# Shaping a minibinder against glutathione peroxidase

The target was a glutathione peroxidase, a member of an enzyme family that reduces peroxides. Its binding site consisted almost entirely of loops, against which a 64-residue minibinder laid two helices. Every structure and outcome described here came from computation, and nothing was measured.

Target sequence: MTLSDFSINDTHGKHIPLSCFNGQVLLISNTASECSFTKQYAELEALHQRYYSEGLIVIGFPCNQFGKQEPKSNDEILDFCQKNYGVTFLLSEKINVNGVHADPLWQWVTEEKPGIFATTQIKWNFSKFLIDRNGKVVGRYGPLTQPKKLSTHIEELLKQ

Starting binder: MTREEELRALLRELRNANRLIRKHRELTRGMTPEENPAVFDEWAALLMSRGDTIQQIREVRARQ

Computed backbone of the complex, before any changes:
Amino acid sequence: MTLSDFSINDTHGKHIPLSCFNGQVLLISNTASECSFTKQYAELEALHQRYYSEGLIVIGFPCNQFGKQEPKSNDEILDFCQKNYGVTFLLSEKINVNGVHADPLWQWVTEEKPGIFATTQIKWNFSKFLIDRNGKVVGRYGPLTQPKKLSTHIEELLKQ
Amino acid sequence: MTREEELRALLRELRNANRLIRKHRELTRGMTPEENPAVFDEWAALLMSRGDTIQQIREVRARQ
């Protein structure tokens, strides 16, 4: 399977096939609006603004599986992110990233880039994955890795 | 999901988290966070996840 085999729905339920991002670099993250790491929205937006014209696509995936820190509806999540962090990158509808109901894209990225001891599951809010221009999962980062620290890897991928 | 089913699922999650934490300790003996930032990022995430599971167990039990 490759990136182009997957799709997402945006916060309004609109279907978006990921094949529309073929040839671009993707940064995806599971997000939560009531988390101590929520300031990472601003850093994700900064990466979006800095690299969008060079081919970076940032997608946030709201998820309530960690600490119940994303209780809002999809419309409330969008409003919060826009109002408080100026988010203009794509947000999906709220999804699961672990378990039997995990979103197929997240099942795929975690299998392609497992964590420590070949564990695949996401462990907290604001985990991040980088996907190169060929649709290959090339990076996995945990909640303590700030988005701004990904710039060098993103620039390397954009040059490919 | 019933209260009992929810509690059983949470206790399974806690056991799994404890198992992963033990494995992490074994494989990271002698490592430092400065030299191994990705390893310790995973460690921090596991501890956060376990703490959350413990809190959810407390909340389910308190609903009586």

On the binder's first helix, Lys23, His24 and Leu27 gathered around target Phe117, and Leu20 met target Thr119. The second helix ran past target Ile116, Lys123, Trp124 and the Gly142 to Thr145 loop, reaching as far as Gly67 and Lys68. Each mutant was made from the best design so far, called the incumbent, and compared with it.

## The binder's N-terminus and both helices

The T2S mutant's predicted binding paralleled the incumbent's. Binder residue 2 lay in a loop and made no lasting contact with the target as either threonine or serine. The substitution was not kept.

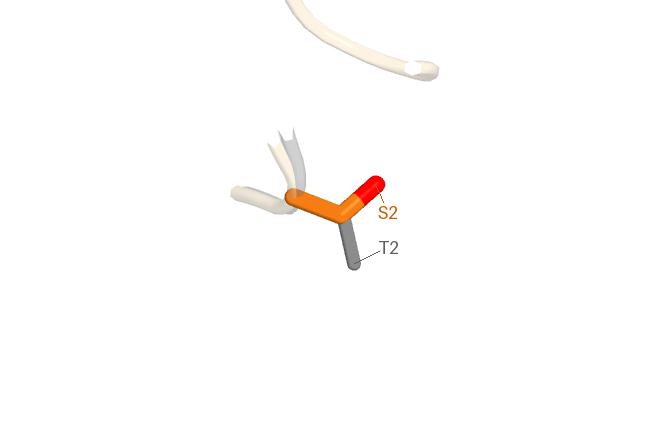
T2S, with the old binder laid onto the new pose and no target residue near enough to draw; close-ups show old side chains in gray, new ones in orange and target residues in blue. Only one of the repeated predictions is pictured each time, with dashes for its possible hydrogen bonds; a bond that most other predictions lack is treated as absent in the text.

Against the target, S49P with Q56S made for a worse predicted binder. On the second helix, Ser49 had only grazed target Lys123 and Trp124, and Gln56 had no stable partner. The mutant could not be placed reliably and was dropped. Proline lacks the backbone NH that a helix uses for hydrogen bonding, making it the likelier culprit, though neither substitution was tested alone.

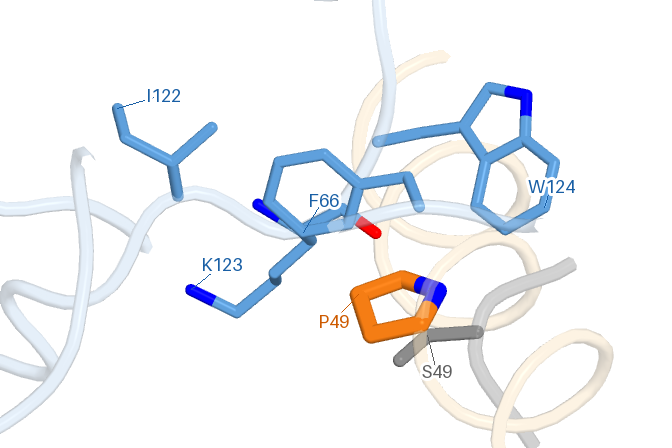
S49P, laid onto the earlier design's pose, with target Phe66, Ile122, Lys123 and Trp124.

Computed binding for K23R with A38V was essentially unaltered. Arginine lay against target Phe117 as lysine had, preserving a long, positive side chain, and binder residue 38 had no consistent contact in either form. Binder Glu42 picked up a contact with target Gly115, but the starting design stayed.

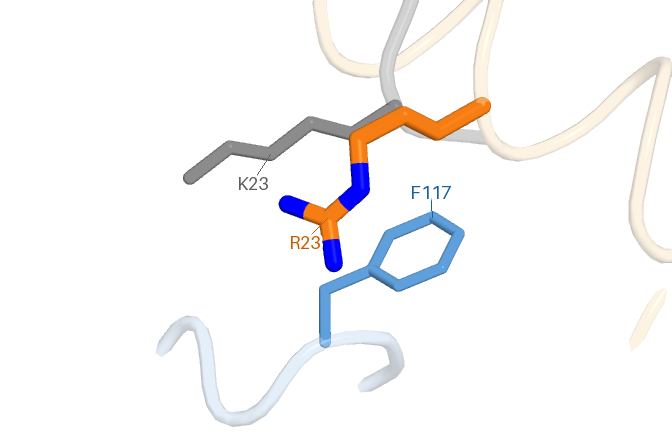
K23R beside target Phe117.

## The second helix, from target Thr119 to Thr145

In the prediction, L46W seemed to help binding greatly. Binder Leu46 had touched only target Lys123, whereas tryptophan spread across Thr119, Gln121 and Lys123. Its broad ring probably covered surface that leucine could not reach, since even polar side chains offer carbon atoms to rest against. Binder Glu42 also gained contact with target Gly115 and hydrogen bonds to Thr119 and the Ile116 backbone. This mutant became the incumbent.

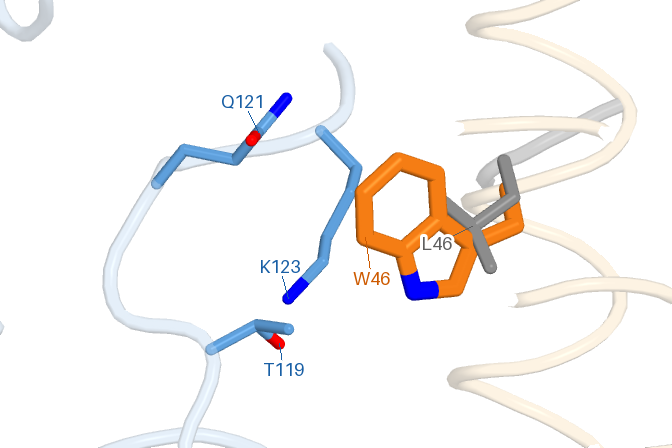
L46W with target Thr119, Gln121 and Lys123.

With T32D and A38L swapped in, the design ended up a stronger predicted binder. Binder Ala38 had just brushed target Ile116, while the longer leucine settled against target Tyr141. Binder loop residue 32 had no stable partner before or after. The new hydrophobic contact was a plausible cause, but the two effects were never separated. Both substitutions were carried forward.

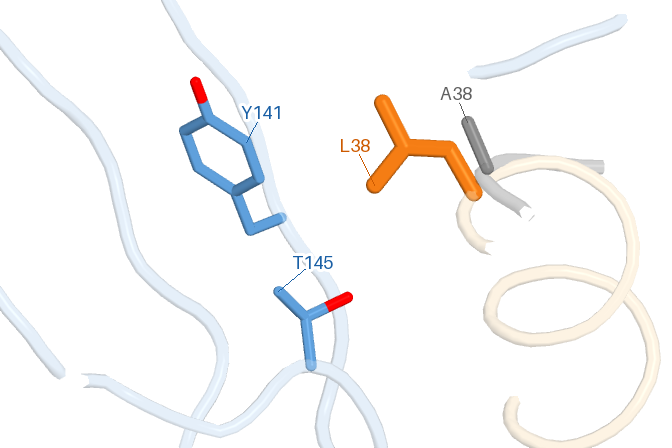
A38L with target Tyr141 and Thr145.

The mutant combining K23P and D41I fell far below the incumbent in predicted binding. Binder Asp41 had hydrogen-bonded to the backbone of target Gly142, Leu144 and Thr145, and to the Thr145 side chain, which isoleucine's side chain cannot do. Proline, meanwhile, replaced a neighbor of target Phe117 and may have distorted the first helix. No dependable pose emerged, and either change could have been responsible. Both were discarded.

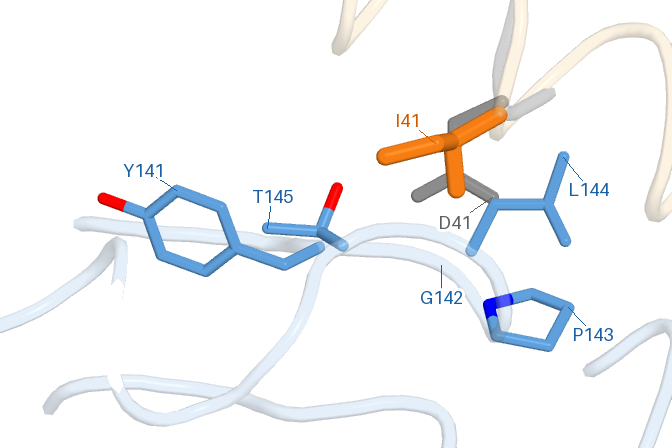
D41I, laid onto the earlier design's pose, with target Tyr141 through Thr145.

## The first helix at target Ile116 and Phe117

H24F made for a better binder in the model. Binder His24 had been resting against target Ile116 and Phe117, and phenylalanine kept the same partners. A nonpolar ring presumably suited this greasy pair better than polar imidazole did. Although binder Glu42 lost its hydrogen bond to target Thr119, Phe24 joined the incumbent.

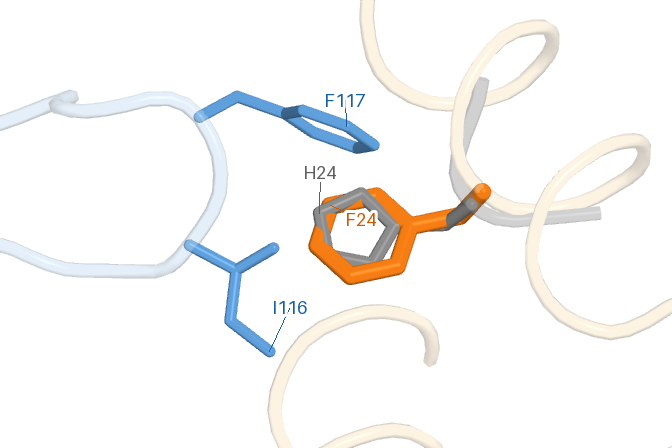
H24F with target Ile116 and Phe117.

For R25A, the computation returned about the same binding. Despite following Phe24 in the binder's sequence, neither arginine nor alanine engaged the target steadily. Consecutive residues in a helix point about 100 degrees apart, so neighbors can have very different roles. Arg25 was retained.

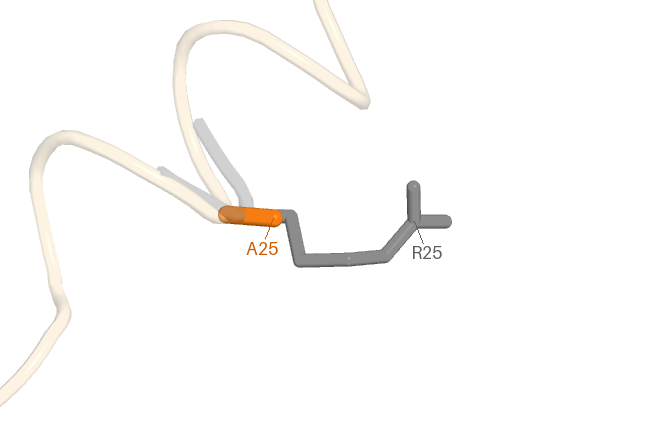
R25A, with no target residue close enough to draw.

Together, L27W and A44K seemed to hurt modelled binding. Binder Trp27 added target Ile116 to the existing Phe117 contact, and binder Lys44 touched target Leu144 as alanine had, but binder Met48 lost target Pro143. The bulkier ring or the charge beside a hydrophobic leucine might have carried the cost. Neither was kept.

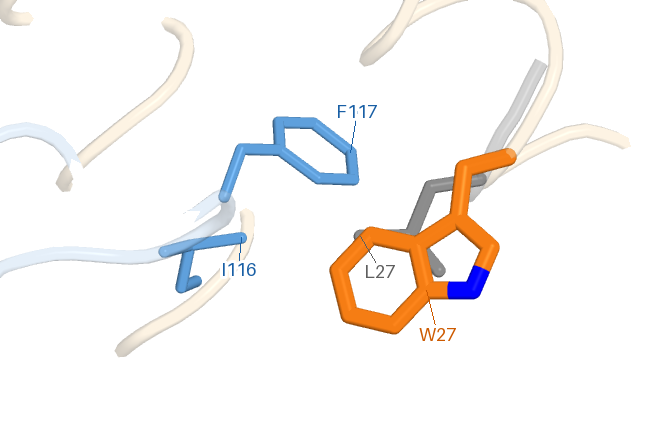
L27W with target Ile116 and Phe117.

## Target Lys68 and the neighboring surfaces

Swapping in E59D left a design expected to bind much like the incumbent. Binder Glu59, late in the second helix, had formed a salt bridge with target Lys68, which the shorter aspartate scarcely reached. The bridge apparently contributed little, as is common for ion pairs that compete with water. Glu59 stayed.

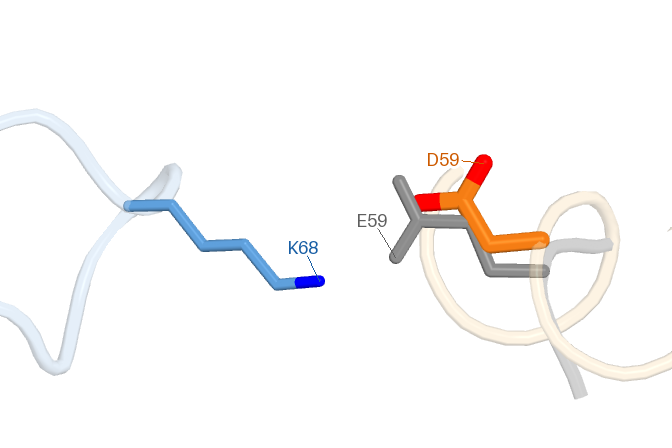
E59D near target Lys68.

Predicted binding of the mutant carrying A45G and E59M roughly matched the incumbent's. Binder Ala45 had sat against target Lys123 and Pro143, whereas glycine only skimmed Lys123. Methionine gave up the bridge to target Lys68. Both losses appeared tolerable, but neither substitution was adopted.

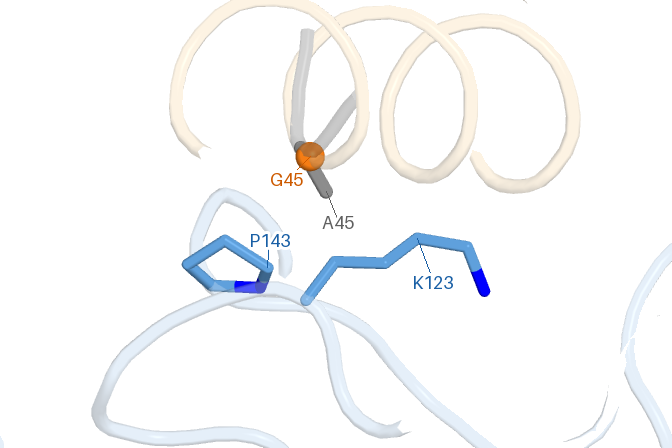
A45G with target Lys123 and Pro143.

F24S with E59K made for a far worse predicted binder. Serine kept target Phe117 but lost Ile116, and Lys59 made no lasting contact. Binder Leu20 and Lys23 also slipped off Phe117, and Trp46 left target Gln121, although binder Thr28 now reached Phe117. The earlier tolerance at position 59 pointed toward the missing ring as the cause, but repulsion between Lys59 and target Lys68 could not be excluded. The incumbent stood.

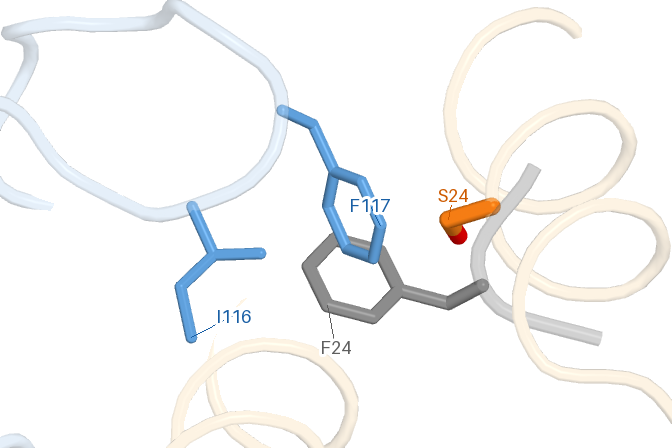
F24S with target Ile116 and Phe117.

## Around the target's Gly115 to Lys123 stretch

Computed binding for E42P was much weaker. Binder Glu42 had lain against target Gly115 and Ile116, hydrogen-bonded to the Ile116 backbone and paired with the charge of Lys123. Proline could supply neither polar interaction and probably strained the second helix too. The mutant had no trustworthy placement and was rejected.

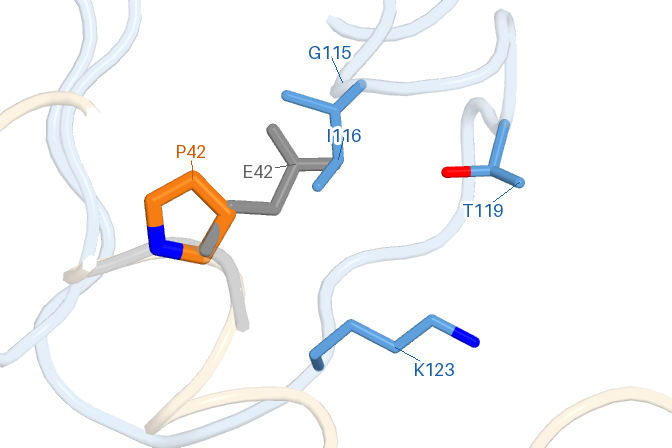
E42P with target Gly115, Ile116, Thr119 and Lys123.

K23Y appeared to harm predicted binding. Tyrosine on the first helix touched target Phe117, just as lysine and arginine had, so the contacts did not explain the decline. An extra aromatic ring beside Phe117 was no automatic gain, and the binder kept Lys23.

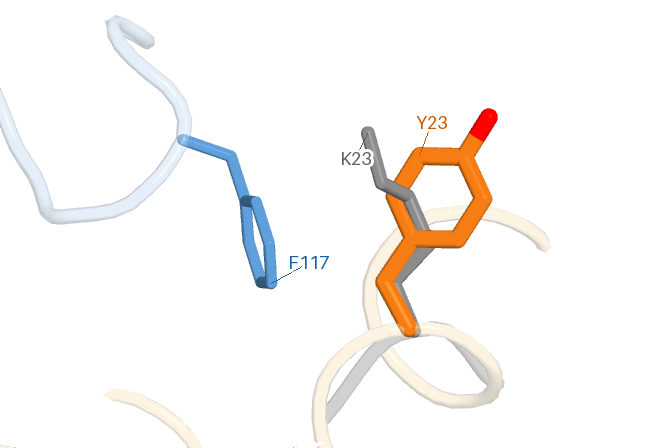
K23Y beside target Phe117.

With A45Q in place, the binder ended up about level with the incumbent in the model. Glutamine preserved alanine's contacts with target Lys123 and Pro143, while binder Met48 lost target Pro143 and Leu144, and binder Ser49 lost Lys123. The larger side chain seemed to fit at some expense to its neighbors, and it was not retained.

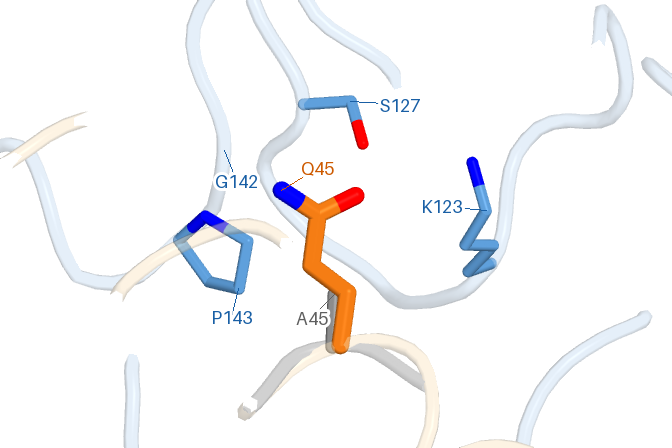
A45Q with target Lys123, Ser127, Gly142 and Pro143.

The L27F mutant's modelled binding paralleled the incumbent's. Leucine and phenylalanine both leaned on target Phe117 from the first helix, suggesting that leucine already supplied the useful hydrophobic contact. Leu27 remained.

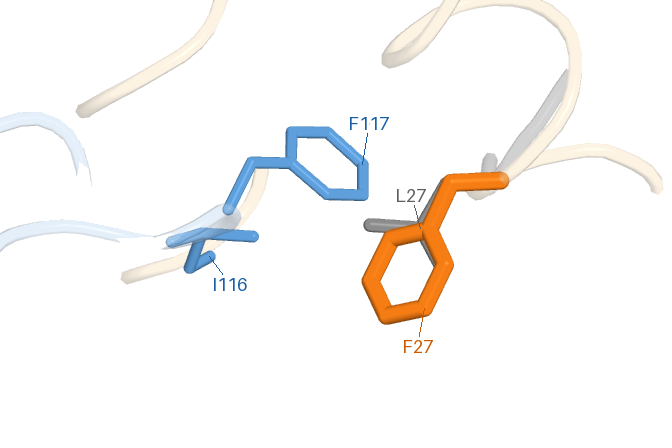
L27F with target Ile116 and Phe117.

Against the target, F24K made for a much poorer predicted binder. It replaced the binder ring that covered target Ile116 and Phe117 with a flexible, charged chain, and no reliable pose was found. This agreed with the histidine and serine results in suggesting that position 24 needed a large nonpolar surface. Phe24 was kept.

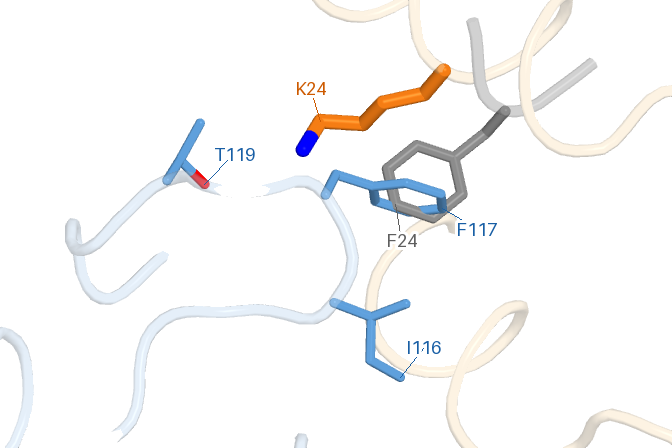
F24K with target Ile116, Phe117 and Thr119.

## Where the second helix met the target's backbone

For D52W, the computation gave far weaker binding. Binder Asp52 had hydrogen-bonded to the backbone of target Gly67 while resting against Trp124. Tryptophan removed the carboxylate and added considerable bulk, either of which might explain why the mutant could not be positioned with confidence. It was set aside.

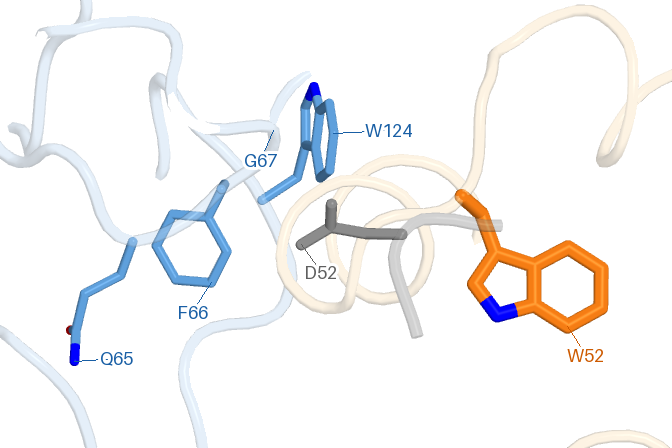
D52W, laid onto the earlier design's pose, with target Gln65, Phe66, Gly67 and Trp124.

E42Y seemed to hurt predicted binding severely. Tyrosine could not reproduce binder Glu42's salt bridge to target Lys123, and the mutant lacked a credible pose. Because helices accommodate tyrosine far better than proline, the two results at this position suggested that glutamate's own charge and fit mattered. The incumbent was unchanged.

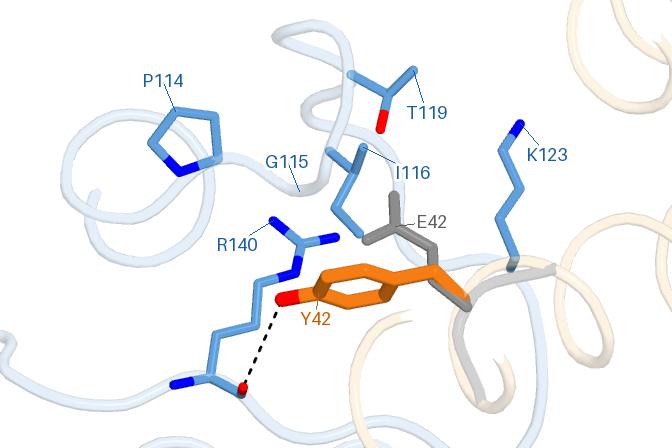
E42Y with target Gly115, Ile116, Thr119, Lys123 and Arg140.

## The whole interface

The best design carried H24F, T32D, A38L and L46W. It was predicted to bind far better than the starting design, and its interface was modelled with confidence.

Final binder: MTREEELRALLRELRNANRLIRKFRELTRGMDPEENPLVFDEWAAWLMSRGDTIQQIREVRARQ

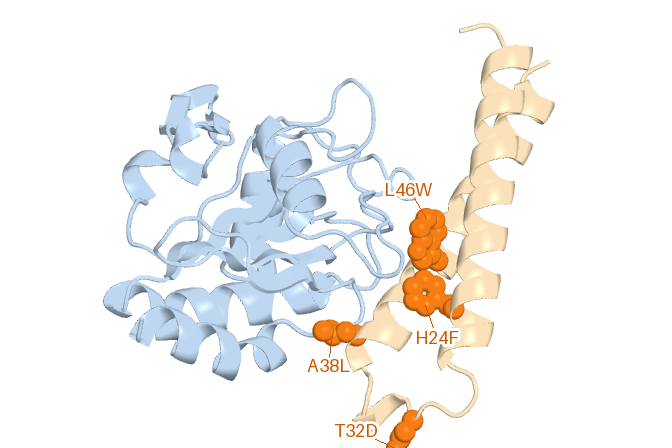
The final complex, with the target in pale blue, the binder in pale orange and side chains that differ from the start as orange spheres.

The predictions favored large rings at two particular binder positions: phenylalanine at 24, against target Ile116 and Phe117, and tryptophan at 46, across target Thr119, Gln121 and Lys123. Leucine at 38, beside target Tyr141, was also favored, though only in company with Asp32.

They also favored keeping the binder's acidic side chains that hydrogen-bonded to the target's backbone. These were Glu42, which also paired with target Lys123, Asp52 at target Gly67, and probably Asp41 at the Gly142 to Thr145 loop, although it was never changed alone. Binder positions 2, 25 and 45 were forgiving, and the salt bridge from 59 looked dispensable.

On this evidence, the changes to avoid in the binder were proline within the helices, a small polar or charged residue at 24, tyrosine at 23, Trp27 combined with Lys44, and aromatic replacements for Glu42 or Asp52.